Minibinder variants against a bacterial RelE/ParE family toxin

The target is a bacterial type II toxin-antitoxin system RelE/ParE family toxin.

Target sequence: MQLRWLRRALQNLDAEAAYIAQDSPQSAADFVRHLLASAEMLTQHPQMGRPGRVPGTRELVVTRFPYILPYRVREQNVEILRVFHTSRKWPQRFDK

Starting binder sequence: MSRKAALERIDLAELFRRHFPPSPRLRRAYELVASLVLDDPVDAEAEVEEFFRVARRVFRLLTGVDARPAFRRFRRDFLRELRQ

Co-folded model of the target and the binder:
Amino acid sequence: MQLRWLRRALQNLDAEAAYIAQDSPQSAADFVRHLLASAEMLTQHPQMGRPGRVPGTRELVVTRFPYILPYRVREQNVEILRVFHTSRKWPQRFDK
Amino acid sequence: MSRKAALERIDLAELFRRHFPPSPRLRRAYELVASLVLDDPVDAEAEVEEFFRVARRVFRLLTGVDARPAFRRFRRDFLRELRQ
């Protein structure tokens, strides 16, 4: 199974990493490495996340950091839809 | 050819591999760039610029290396593939 990062998820990752880097560039690097490792696990266990708030999606809780990865499985792909901080308000759907 | 159809023909993993030889130390950076999806057909130039800016920043965070010459070559070759 292949991992795919949608453009909005990449934008989220960049913005969250930049926010963390204001306090600690090393913490931002650790965050990015951990997120990529967590997302990579989904290629082996695509059903490990919980059923998502948005219909047709699942959510991986990134327990080391206060983040959730909404994702979906399409054919041979795990698609990472967003990178959301746990306190963030969610859209009703992921249009792109 | 539409811009969306052109974007879908581009093998980002192959282009990235051409400019950044495989390395165990760089594996996660390779995986991220290889997995990116350019799915907005409306403004491919703006999307391309945003893509390379973000990809370079994330690559630097993951590796500690500012590979600006390699990303410049990568962007050049990407735009050439886009214009086929």
């Amino acid at each position: 199974m292949q991992l795919r990062w949608l453009r909005r998820a990449l934008q989220n990752l960049d913005a969250e990493a930049a926010y963390i880097a204001q306090d600690s560039p090393q913490s931002a690097a650790d965050f990015v490495r951990h997120l990529l490792a967590s997302a990579e696990m989904l290629t082996q266990h695509p059903q490990m996340g919980r059923p998502g708030r948005v219909p047709g999606t699942r959510e991986l809780v990134v327990t080391r950091f206060p983040y959730i990865l909404p994702y979906r499985v399409r054919e041979q792909n795990v698609e990472i839809l967003r990178v959301f901080h746990t306190s963030r308000k969610w859209p009703q759907r992921f249009d792109k | 050819m539409s811009r969306k159809a052109a974007l879908e023909r581009i093998d980002l993993a192959e282009l990235f591999r051409r400019h950044f030889p495989p390395s165990p130390r760089l594996r996660r950076a390779y995986e991220l760039v290889a997995s990116l999806v350019l799915d907005d057909p409306v403004d491919a130039e703006a999307e391309v610029e945003e893509f390379f800016r973000v990809a370079r920043r994330v690559f630097r965070l993951l590796t500690g290396v500012d590979a600006r010459p390699a990303f410049r070559r990568f962007r050049r070759d990407f735009l050439r593939e886009l214009r086929q």

All structures here are predicted, and every binding outcome is computed from them rather than measured.

The first design carries L36Q, at a binder loop leucine that rests against target L10. It is predicted to bind worse, so the starting sequence remains the incumbent. The mutant has no reliable pose, but a polar amide probably suits L10 less than leucine does.

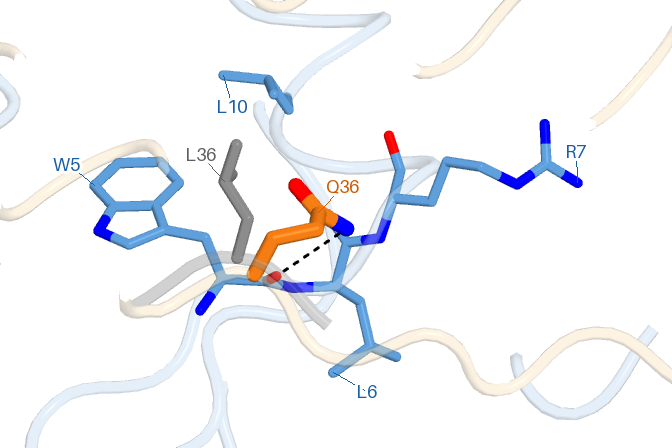
L36Q beside target W5, L6, R7 and L10, with the old side chain gray, the new one orange and target residues blue. These views use one predicted model apiece and draw its polar contacts as dashes; only those that persist from model to model count as bonds in the text.

V58I enlarges a residue in binder helix 4 that only grazes target V32. The modelled interaction gets stronger, and this design becomes the incumbent. I58 contacts target L13 and V32, and binder L61 reaches target A28. The extra carbon seems to fill hydrophobic space in this background.

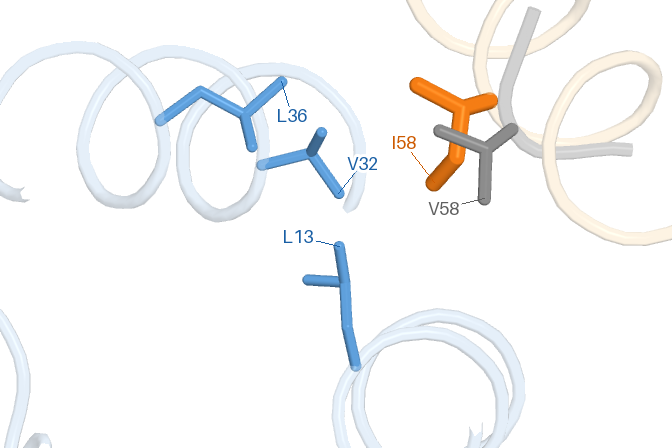
V58I with target L13, V32 and L36.

E50Y and I58Y come together in helix 4. Binder E50 forms a salt bridge with target R7 and a hydrogen bond with Q11, while I58 touches target L13 and V32. The pair is predicted to be very damaging and is dropped. No dependable pose emerges; lost polar contacts or crowding by a ring could be responsible.

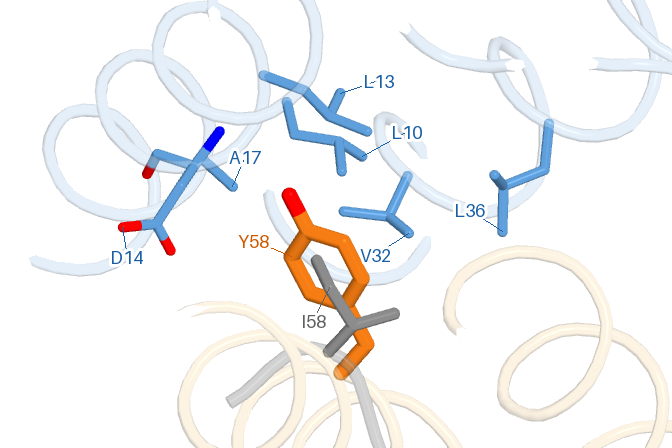
I58Y among target L10, L13, D14 and V32.

V54S replaces a helix 4 valine lying against target D14. This design is predicted to bind far better and takes over as the incumbent. S54 touches target L10 and hydrogen-bonds to D14, whose carboxylate probably prefers a polar neighbor. Binder V37 and L38 also gain contacts with target R7, although binder E50 loses its bond to Q11.

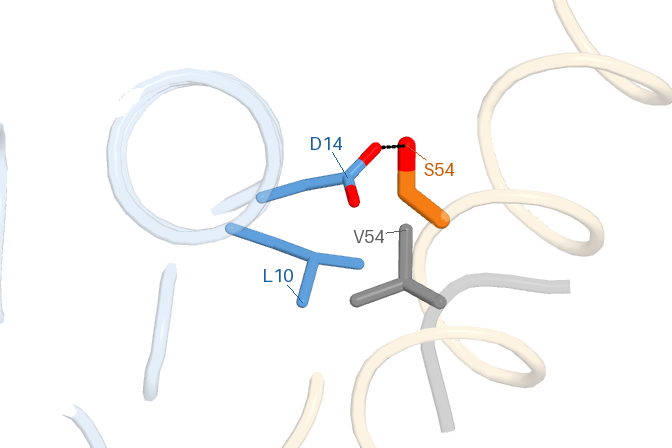
V54S with target L10 and D14.

The next design combines L36R in the loop with F51I in helix 4. Both old side chains touch target L10, and F51 also meets target R7. The modelled interaction gets much weaker, and neither mutation is kept. With no trustworthy pose, poorer hydrophobic cover of L10 is only a plausible explanation.

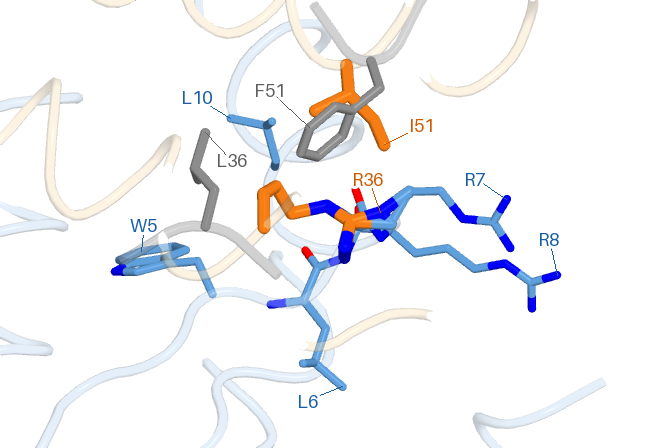
L36R and F51I near target W5, R7 and L10.

D40E lengthens a binder loop aspartate that pairs with target R7. It is predicted to be tolerated, with no clear gain, and the incumbent stays. E40 forms salt bridges with target R7, R8 and R82. The added contacts bring no evident benefit, perhaps because ordering and desolvating flexible charged side chains offsets their attraction.

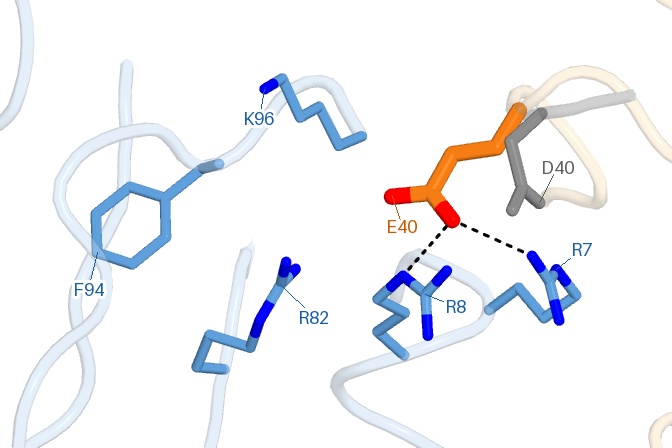
D40E with target R7, R8 and R82.

F51L removes the helix 4 ring that lies against target R7 and L10. The mutation is predicted to be very harmful and is discarded. L51 keeps R7 but loses L10, and binder D39 and D40 lose their bonds to R7. Leucine apparently lacks the reach and flat face needed to span both target residues.

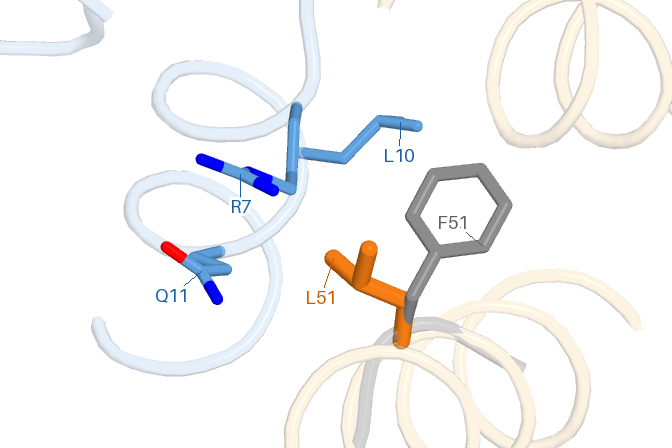
F51L with target R7, L10 and Q11.

D39L and S54L replace two polar binder residues. D39, in the loop, touches target L6 and bonds to the R7 backbone; S54 touches target L10 and bonds to D14. The design is predicted to bind far worse and is set aside. The pose shifts, L39 has no lasting contact, and L54 meets target L10, Q11 and D14 without a hydrogen bond. Either lost bond could contribute.

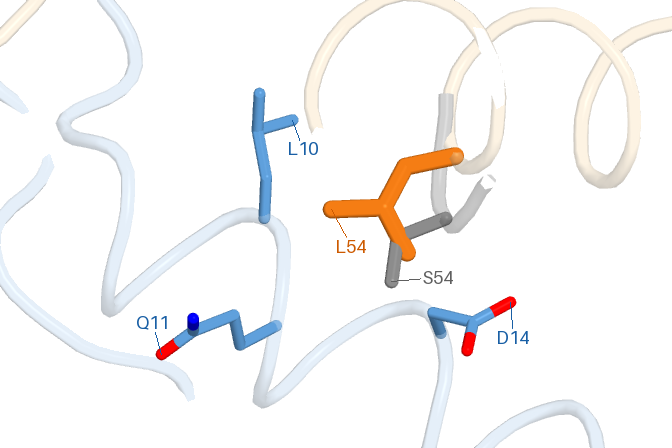
S54L with target L10, Q11 and D14.

V37N is paired with F51Q. Binder V37 touches target R4 and L6 and makes backbone hydrogen bonds with W5 and R7, while F51 spans target R7 and L10. The modelled interaction gets weaker, so the incumbent stands. N37 retains only L6, whereas Q51 still reaches both partners. Disrupted backbone pairing is a likely contributor, though the ring is lost at the same time.

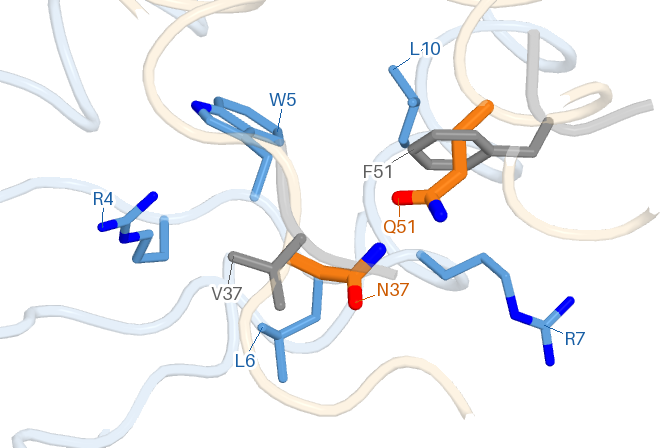
V37N and F51Q with target R4, W5, L6, R7 and L10.

S54F and L61M both fall in helix 4, where S54 bonds to target D14 and L61 sits against target A28, A29 and V32. Together they are predicted to be severely damaging, and both are dropped. The binder cannot be placed with confidence. Phenylalanine cannot supply the bond to D14, but methionine may also play a part.

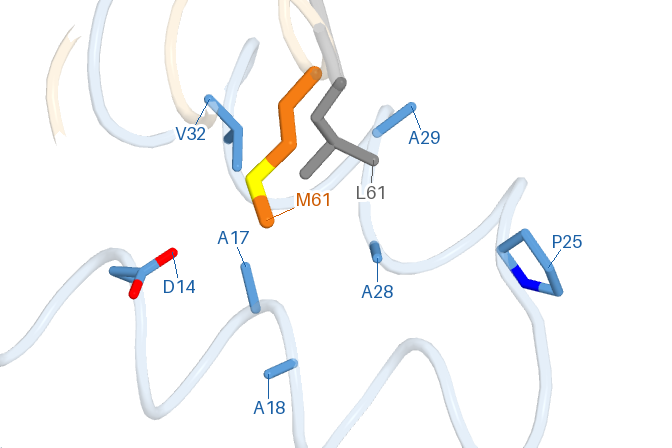
L61M near target A17, A28, A29 and V32.

S54R and L61I change the same two positions, again replacing the serine at target D14 and the leucine at target A28, A29 and V32. This pair is predicted to be harmless but no improvement, and it is not carried forward. R54 forms a salt bridge with D14, and I61 trades V32 for target A17. This suggests that D14 accepts a positive charge in place of a hydroxyl.

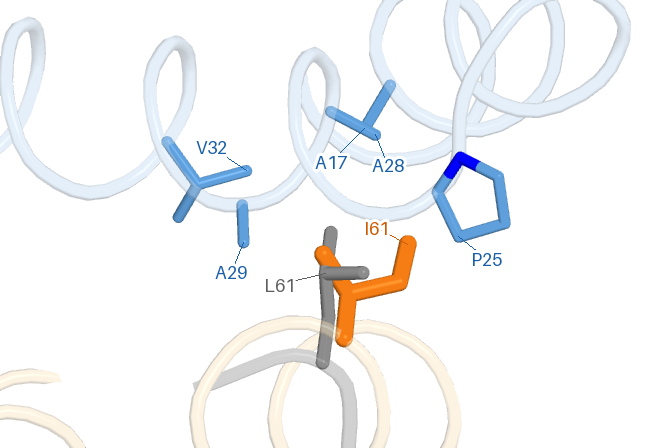
L61I near target A17, A28, A29 and V32.

L38E puts an acid in place of a binder loop leucine that leans on target R7. The modelled interaction gets far weaker, and leucine stays. E38 finds no stable partner, while binder V37 loses target L6 and D39 loses its bond to the R7 backbone. The leucine may help hold the loop in shape.

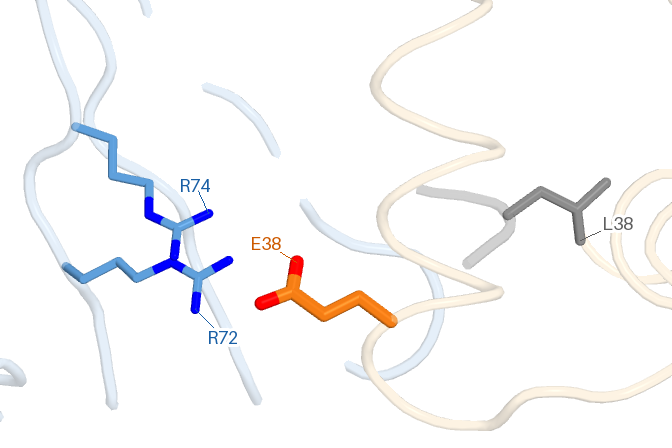
L38E with target R72 and R74, the old binder overlaid on the new pose.

E50R and I58V reverse one charge and restore the starting valine in helix 4. In the incumbent, E50 only brushes target Q11, and I58 contacts target L13, D14 and V32. The combination is predicted to be advantageous and becomes the incumbent. R50 lies against Q11, V58 keeps only D14, and binder E47 gains a salt bridge with target R7. Since isoleucine was favored earlier, E50R may drive the gain, but no design isolates it.

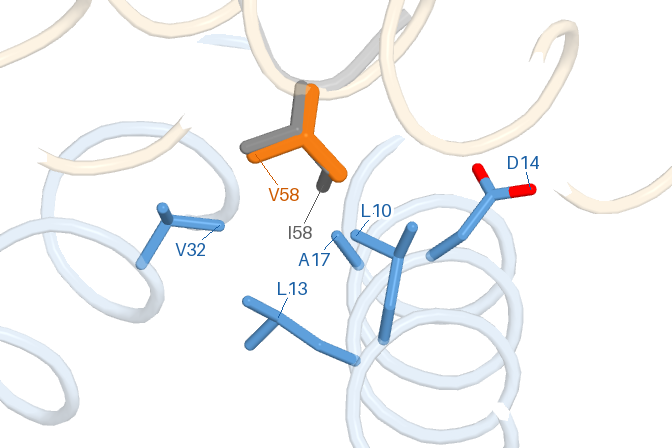
I58V among target L10, L13, D14 and V32.

L32M alters a residue in binder helix 3 that touches target W5. The modelled interaction is essentially unchanged, and the incumbent keeps leucine. M32 contacts target L36 instead, so one hydrophobic contact seems to substitute for another.

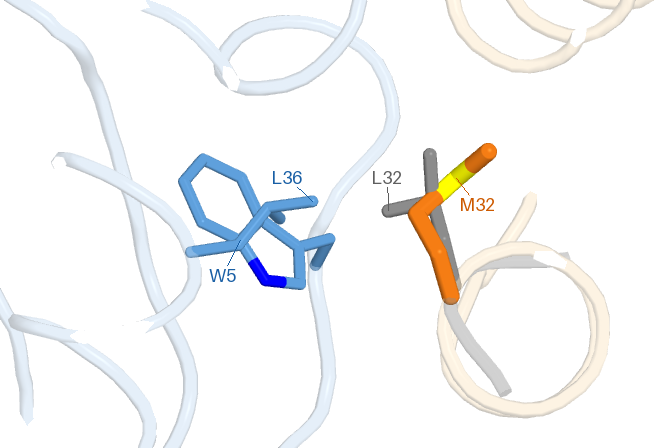
L32M with target W5 and L36.

S35I accompanies F51T. Binder S35, at the end of helix 3, pairs its backbone with that of target W5, and F51 covers target R7 and L10. The design is predicted to bind much worse and is not kept. I35 touches W5 and L10 without the backbone bond, and binder V37 also loses its bond to W5. T51 bonds to target Q11 but leaves L10. The cost may come from either site.

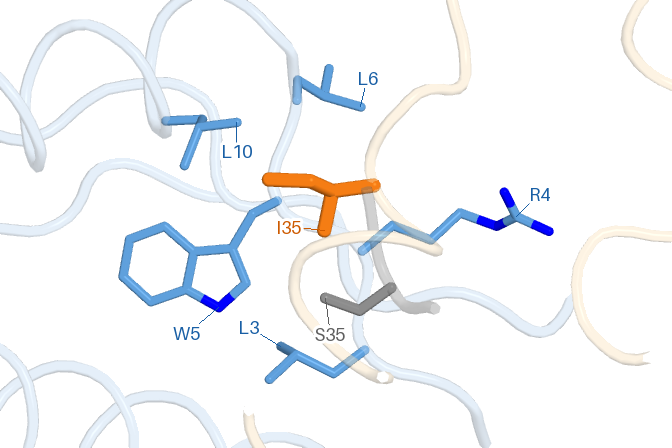
S35I with target L3, R4, W5, L6 and L10.

P41V and A55M change a binder loop proline with no persistent target contact and a helix 4 alanine that scarcely reaches target L10. The pair is predicted to be helpful, and both enter the incumbent. M55 now rests on L10, while V41 just skims target R7. Fuller packing around L10 is a plausible reason, though removing proline could also relax the loop.

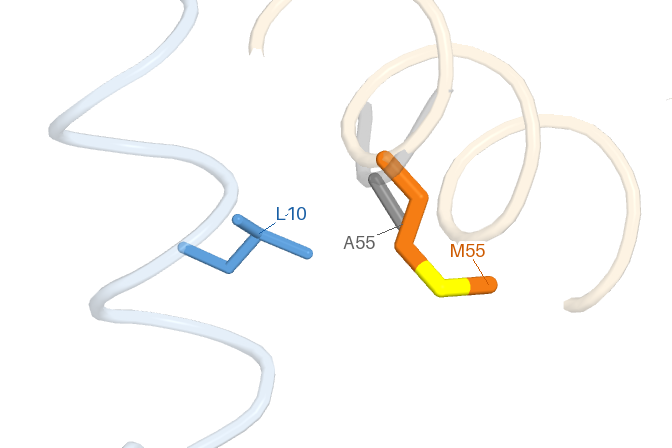
A55M with target L10.

V37S replaces the binder loop valine that touches target R4, W5 and L6 and bonds to the W5 backbone. The modelled interaction gets stronger, and the mutation is kept. S37 preserves that bond and the R4 and L6 contacts. Binder S35 gains target L3 and binder D40 gains target L6, although D39 comes close to the like charge of target E79. A smaller side chain may let the loop settle better along the target strand.

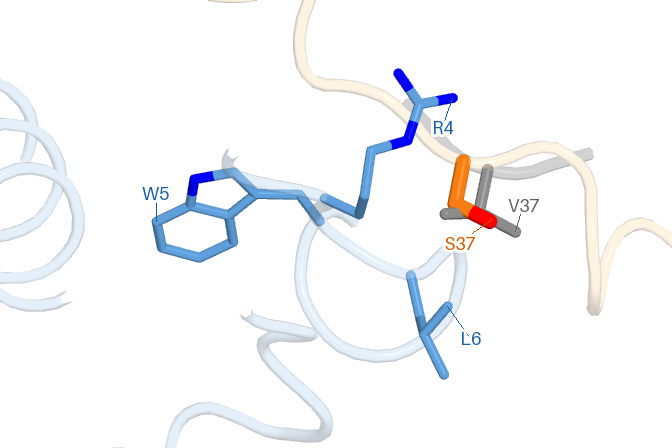
V37S with target R4, W5 and L6.

This last incumbent is the best design overall. It carries V37S, P41V, E50R, V54S and A55M, has a confidently modelled interface, and is predicted to bind far better than the start.

Final binder sequence: MSRKAALERIDLAELFRRHFPPSPRLRRAYELVASLSLDDVVDAEAEVERFFRSMRRVFRLLTGVDARPAFRRFRRDFLRELRQ

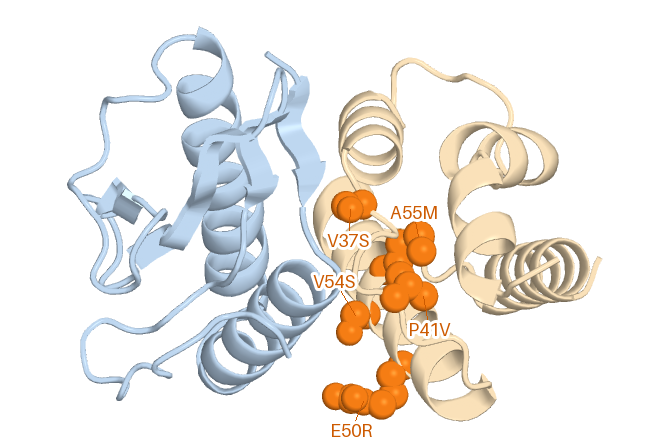
The whole final complex, with the target pale blue, the binder pale orange and side chains that differ from the start as orange spheres.

The predictions favor a binder that pairs its backbone with target W5 through positions 35 and 37, where serine suits both, and surrounds target L10 with hydrophobic side chains. That means leucine at binder position 36, phenylalanine at 51 and possibly methionine at 55, with leucine at 38 apparently supporting the loop. Target D14 is best served by a polar partner at 54, most clearly serine, alongside binder R57. Medium-sized aliphatic residues at binder positions 58, 61 and 62 cover target L13, A28, A29, V32 and L36. Binder R50, V41 and M55 are supported only as parts of double mutations.

The predictions argue against glutamine at binder position 36, glutamate at 38 and removing the ring at 51. Large hydrophobic residues at 54 and tyrosine at 58 also look unfavorable, though each appears only with another mutation. Extra salt bridges from position 40 bring no predicted gain in binding.